Engineer: The target is a thioredoxin domain-containing protein from Actinomycetota: MAQSQTPEALAFKASTVDGAAFDAASLSGKPVVFWFWAPWCTVCRAESPDVAKVAAELKGKVTFIGIAGLGSVPDMQAFVFETGTGDFIHLADSDGSLWARFGVVAQPSFVFVTPSGQVQEFTGGLGADDLRTVATQLLVA

The starting design is a 66-residue minibinder: QEHKIYRPIALFTQKGAGGKIELWVLAKDLTSPDPDAYDQLQIGEFDNRRDQVRAADEYRRRYMDQ

Co-folded model of the target and the binder:
Amino acid sequence: MAQSQTPEALAFKASTVDGAAFDAASLSGKPVVFWFWAPWCTVCRAESPDVAKVAAELKGKVTFIGIAGLGSVPDMQAFVFETGTGDFIHLADSDGSLWARFGVVAQPSFVFVTPSGQVQEFTGGLGADDLRTVATQLLVA
Amino acid sequence: QEHKIYRPIALFTQKGAGGKIELWVLAKDLTSPDPDAYDQLQIGEFDNRRDQVRAADEYRRRYMDQ
């Protein structure tokens, strides 16, 4: 009865890198992957084709959201365009509050939020096979 | 008596009892005939992020990145 509330992990609002308002409560009840990246991060850029590939493969099953930090919004926009990751939403964490909310201290990182709101945090990069495996295992759990 | 052999895939953390930070690894079970056999294995539990990060870095160096 009281368990239908927005999970604490999703109790935030943000702006996309394009300036649109986003309310993370809309993700409640869905399996979500947050991908934390910085526009200057060469490892983030190198893994972006794998992230885009897995996000496309799991579209409709798992929601991918980028959380860009440690840079300017124009640089974030350029990163999304250059890497071809624009088919999913990217949030601009200009004040660092979203990275802090999830305890993210390194780029890239992934945070997995289950439909019930359980949070699992993976620091560092994941290749396509590993990312697919981890995301799939969270859907089963 | 057989022991499982694992290939570590990814380290992750989650919230533990009393506000502690649990460090876990998702690992492929190489002793299982099932190609999708994975286990989540707890590596440790920490009072603060600094100690948790140090343990994760040591685990990764020793067992994942050489």

Where does it sit?

Analyst: Against a target strand running from V119 to T123, and a helix carrying D130, T133, V134 and Q137. Every residue numbered above 100 here is the target's; the rest are the binder's. The structures and every effect on binding come from computation, not experiment.

On the binder's first strand, T13 makes a backbone hydrogen bond with E121, and I9, A10, F12 and Q14 also meet the target. L26 and Y38, on the second and third strands, rest against the target helix. R49, on the binder's helix, touches G103 and forms a salt bridge with E121.

Engineer: With that design as the reference, what does L11Y do?

Analyst: L11, on the first strand, only grazes E121, F122 and T123. Predicted binding is essentially unchanged, so the reference stays. Tyrosine still just brushes E121 and F122, while I9 picks up T133 and F12 picks up L138. The ring probably adds little buried surface.

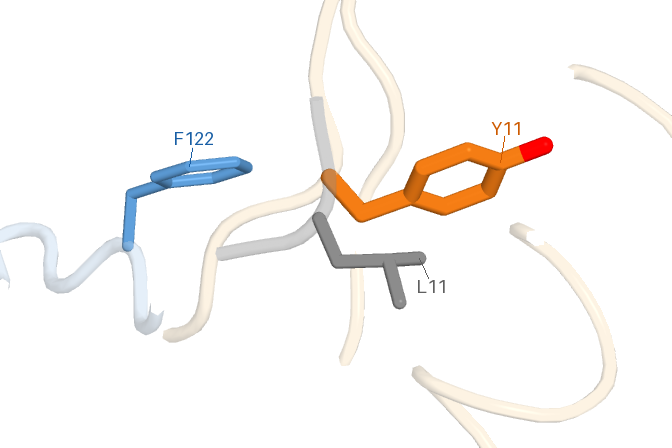
L11Y beside target F122, with the old side chain gray, the new one orange and the target blue. The close-ups each come from a single predicted structure, whose polar contacts are dashed; the discussion ignores those that don't recur across predictions.

Engineer: What about Q14S, Y38T and Q40R together?

Analyst: Q14 hydrogen-bonds to Q120, Y38 lies against T133 and Q137, and Q40, on the third strand, skims Q120. The variant gives a predicted loss and is set aside. It has no reliable bound pose. Shortening residues 14 and 38 may remove useful contacts, but the changes cannot be separated.

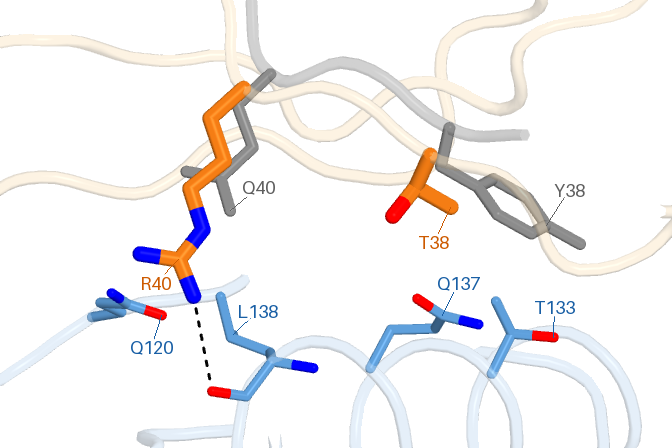
Y38T and Q40R with target Q120, T133, Q137 and L138.

Engineer: And F12L?

Analyst: F12 sits on the first strand, against Q120 and F122. This change brings a large predicted gain and becomes the reference. Leucine keeps both contacts and adds L138. Q14 now packs against Q120 and Q40 hydrogen-bonds to it, though I9 loosens from D130. A smaller, still hydrophobic side chain probably lets the neighbouring residues settle closer.

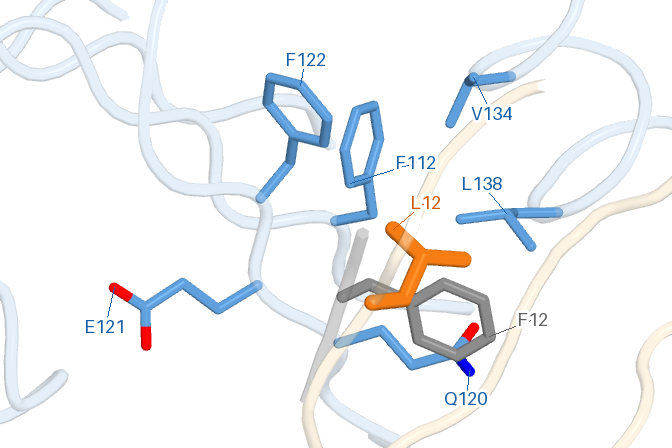
F12L among target F112, Q120, F122, V134 and L138.

Engineer: How does L11H fare on that background?

Analyst: L11 has only glancing contact with E121 and F122. The result is a large predicted loss, so leucine stays. Histidine touches the same residues just as lightly, and I9 regains D130. These contacts do not explain the loss.

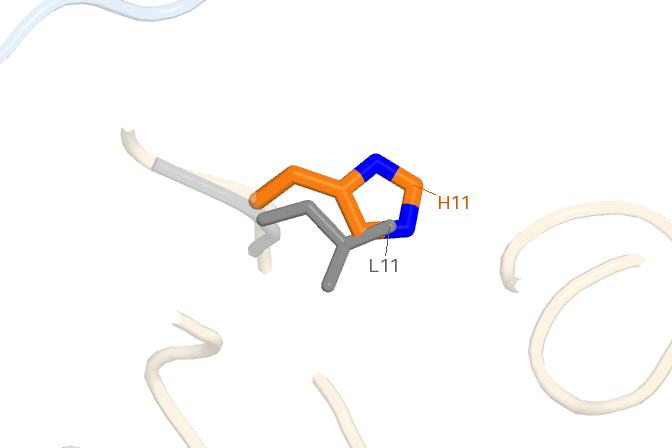
L11H, with no target residue near enough to draw.

Engineer: Suppose I9M, L26F and Y38L are combined.

Analyst: All three face the target helix. I9 brushes D130, T133 and V134, L26 rests on V134 and Q137, and Y38 covers T133 and Q137. A large loss is predicted, and the variant is dropped. No dependable pose emerges. The new shapes may fit the helix poorly, though this variant cannot show which matters.

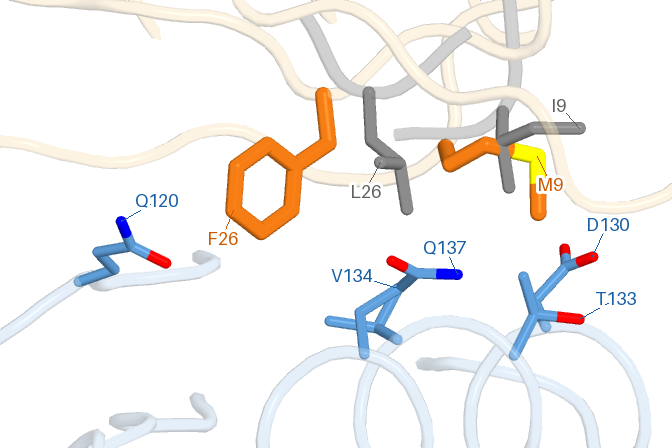
L26F and I9M with target Q120, D130, T133, V134 and Q137.

Engineer: What of L26I, Y38N and Q40F?

Analyst: L26 and Y38 make those same helix contacts, while Q40 hydrogen-bonds to Q120 and lies against L138. The prediction is a large loss, leaving the reference as it is. The binder's placement is uncertain. Phenylalanine cannot make glutamine's hydrogen bond and asparagine lacks tyrosine's broad face, either of which could contribute.

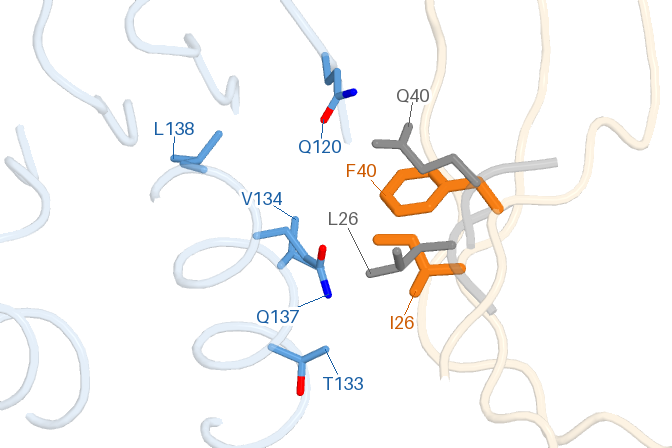
L26I and Q40F with target Q120, T133, V134, Q137 and L138.

Engineer: And L26F alone?

Analyst: L26 reaches from the second strand to V134 and Q137. By itself the change causes a large predicted loss and is not kept. There is no trustworthy pose to inspect, but the ring is plausibly too bulky for the space against the helix. It could account for the loss in the earlier combination containing it.

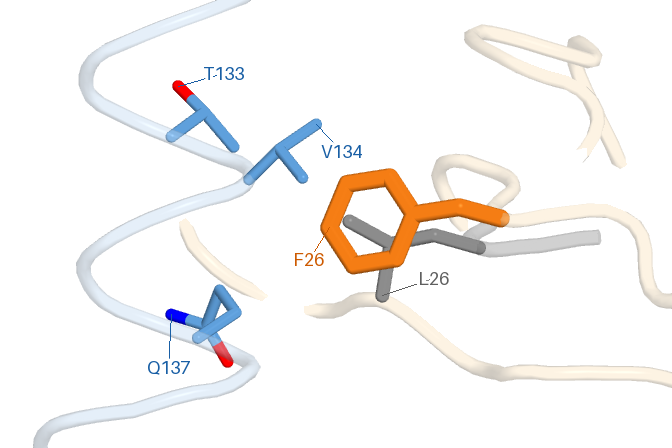
L26F facing target T133, V134 and Q137.

Engineer: What happens with V53E?

Analyst: V53, on the binder's helix, has no lasting contact with the target. There is a predicted gain, and E53 joins L12 in the reference. The glutamate only grazes V105, but R49 now packs against that loop residue. Glutamate one helical turn from an arginine can pair with it, so E53 may help position R49.

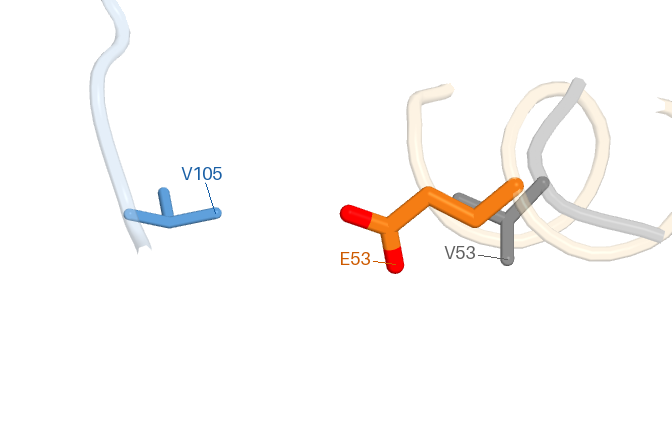
V53E near target V105.

Engineer: And Q42K?

Analyst: Q42 lies on the third strand, without a steady target partner. Predicted binding stays about level, and the reference keeps glutamine. Lysine finds no partner either, which is probably why the added charge matters little.

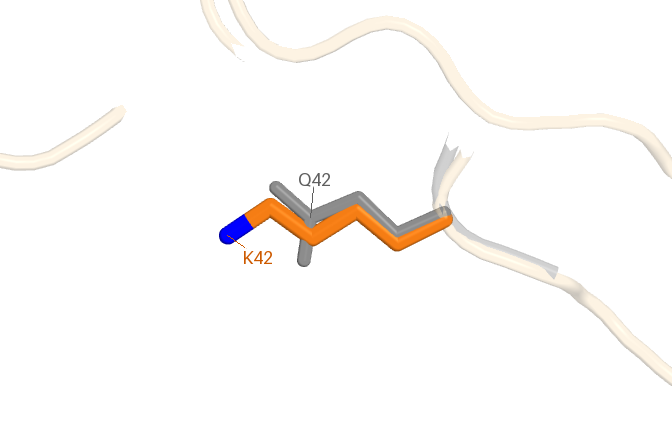
Q42K, with no target residue within drawing range.

Engineer: How about L11H, L12A and T13S?

Analyst: L11 skims E121 and F122, L12 nestles among F112, Q120, F122 and L138, and T13 pairs its backbone with E121. This variant suffers a large predicted loss and is discarded. Its pose is unresolved. L11H already gives such a loss alone, so the cost of the others is unknown, although alanine would probably leave a gap where leucine sits.

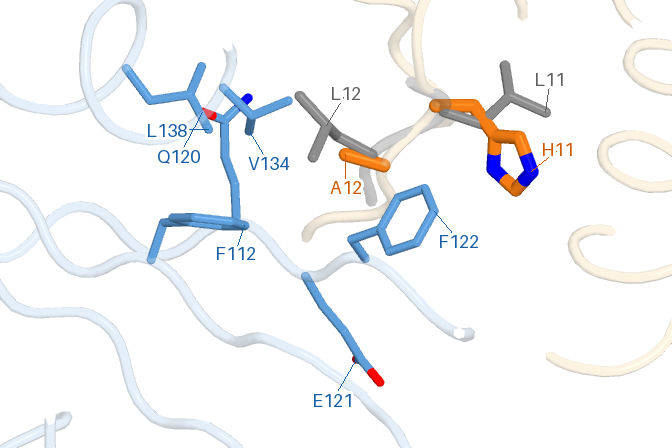
L12A and L11H laid onto the reference pose, with target F112, Q120, E121, F122, V134 and L138.

Engineer: What does A10L do?

Analyst: A10, on the first strand, touches F122. The change produces a large predicted loss, so it is not adopted. Leucine reaches F122, L126, D130 and V134, but L12 loses L138 and R49 loses its salt bridge with E121. The longer side chain may prop the binder out of position: touching more residues need not mean fitting better.

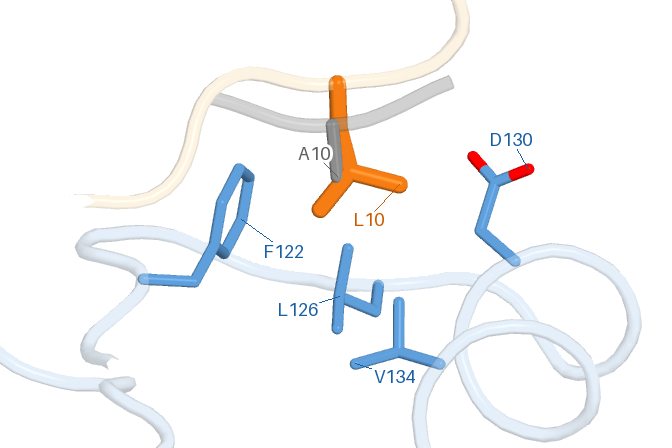
A10L with target F122, L126, D130 and V134.

Engineer: And A10V with Q52M and A56Q?

Analyst: A10 again starts against F122, while Q52 and A56, on the binder's helix, make no steady target contact. Together they yield a predicted gain, and all three enter the reference. V10 meets F122, D130 and V134, and L26 adds T133, although L12 gives up F122 and L138 and the R49 salt bridge goes.

Valine suits strands and may fill this space without leucine's length. M52 and Q56 stay off the target, but no variant isolates valine's share. The salt bridge disappears here as well as with A10L, so its absence alone is unlikely to explain that loss.

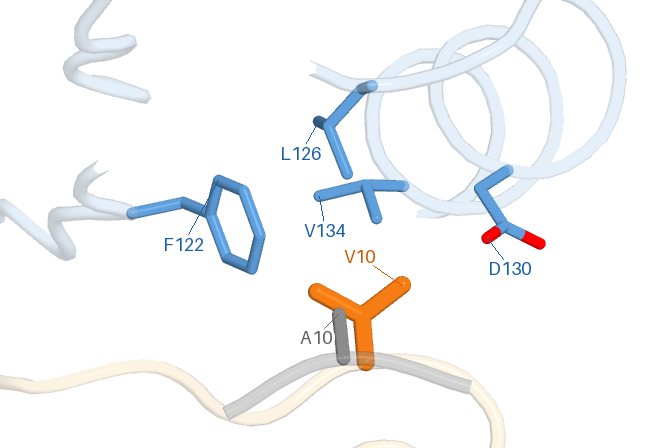
A10V with target F122, L126, D130 and V134.

Engineer: What follows from L12I, T13L and Q14A?

Analyst: L12 now contacts F112, Q120 and V134, T13 holds the backbone bond to E121, and Q14 both packs against and hydrogen-bonds to Q120. The predicted loss is large, and the reference stands. No convincing pose is found. Alanine cannot form the side-chain hydrogen bond, and isoleucine's branching may fit less well, but neither is isolated.

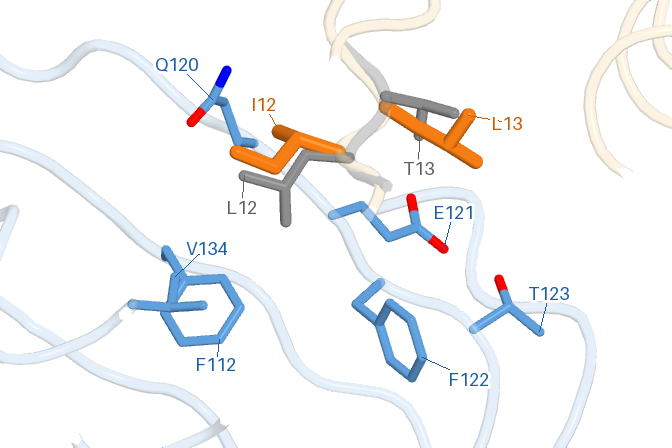
L12I and T13L laid onto the reference pose, with target F112, Q120, E121, F122, T123 and V134.

Engineer: Consider L12F, Q14R and L26F.

Analyst: L12 and Q14 have the contacts just described, and L26 lies across T133, V134 and Q137. A large predicted loss rules the set out. The bound arrangement is unclear. All three side chains grow, so crowding is plausible, especially given the result for L26F alone.

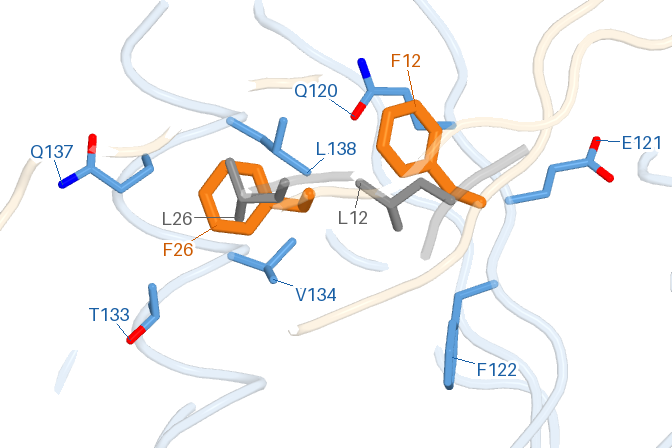
L26F and L12F with target Q120, F122, T133, V134, Q137 and L138.

Engineer: What about V10N?

Analyst: V10 sits against F122, D130 and V134. The variant shows a large predicted loss, and valine is retained. Its new contacts cannot be assigned with confidence. Asparagine is close to valine in size, so the likely problem is a polar amide beside hydrophobic F122 and V134, perhaps along with a weaker preference for strands.

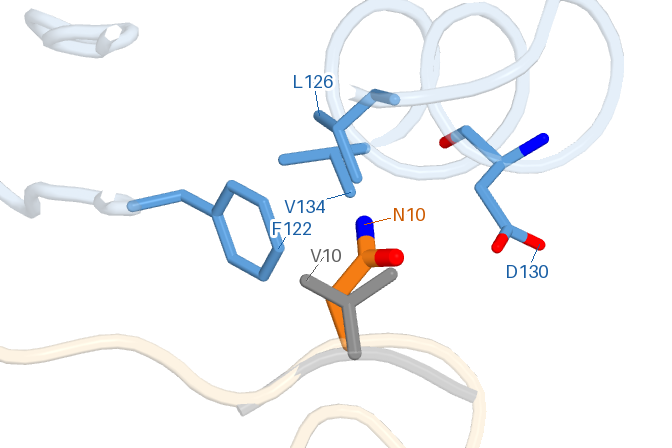
V10N laid onto the reference pose, with target F122, L126, D130 and V134.

Engineer: And I5T, V10I and L12F together?

Analyst: I5 is in a binder loop with no stable target contact. V10 touches F122, D130 and V134, and L12 touches F112, Q120 and V134. The outcome is a large predicted loss, so none carries forward. T5 remains off the target, I10 trades D130 for L126, and F12 contacts Q120 and L138 but neither F112 nor V134. Q40 gains L138, while R49 loses a hydrogen bond it makes to T123 in the reference. Undoing F12L is a likely contributor, and isoleucine's part is unknown.

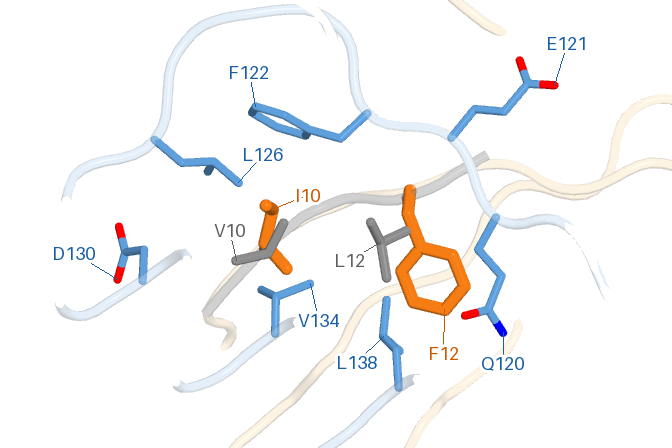
V10I and L12F with target Q120, F122, L126, D130, V134 and L138.

Engineer: How does L12Y compare?

Analyst: It replaces the same leucine, against F112, Q120 and V134. A large loss is predicted, and leucine remains. Like phenylalanine, tyrosine contacts Q120 and L138 and misses F112 and V134. Q40 gains L138 but loses its hydrogen bond to Q120, and R49 loses its bond to T123. An aromatic ring here seems to sit differently and disturb the polar contacts.

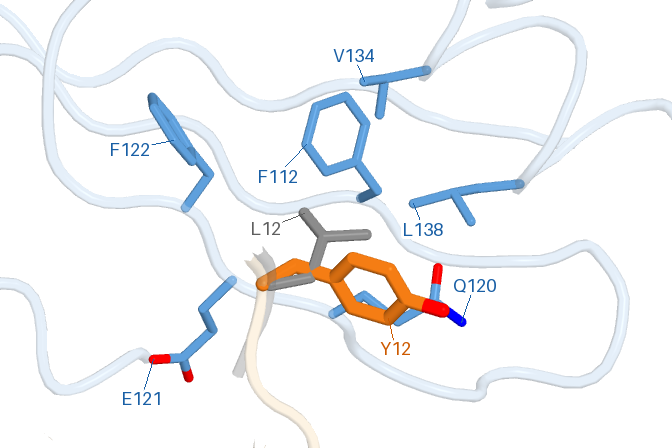
L12Y among target F112, Q120, F122, V134 and L138.

Engineer: Which design is best overall?

Analyst: The one carrying A10V, F12L, Q52M, V53E and A56Q, with a large predicted gain over the start and a confidently modelled interface: QEHKIYRPIVLLTQKGAGGKIELWVLAKDLTSPDPDAYDQLQIGEFDNRRDMERAQDEYRRRYMDQ

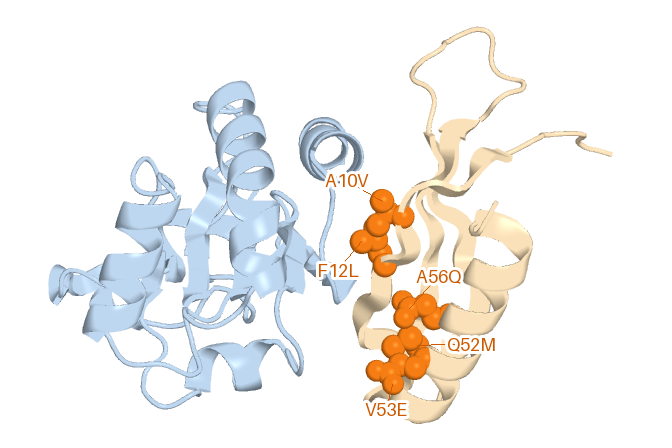
The whole final complex, with the target pale blue, the binder pale orange and side chains that differ from the start as orange spheres.

Engineer: So what does this target want from a binder?

Analyst: The predictions favor a strand that pairs with the backbone of target E121 through binder T13 and presents modest aliphatic side chains: valine at 10 against F122, D130 and V134, and leucine at 12 against F112, Q120 and V134. Leucine at 26 and tyrosine at 38 cover the target helix, and glutamines at 14 and 40 hydrogen-bond to Q120, though positions 13, 14, 38 and 40 change only in combinations. Binder R49 meets V105 and T123, possibly helped by glutamate at 53.

They disfavor aromatic rings at 12, phenylalanine at 26, leucine or asparagine at 10, and histidine at 11. At the centre of this site, a hydrophobic side chain of matching size is predicted to serve better than a bigger one.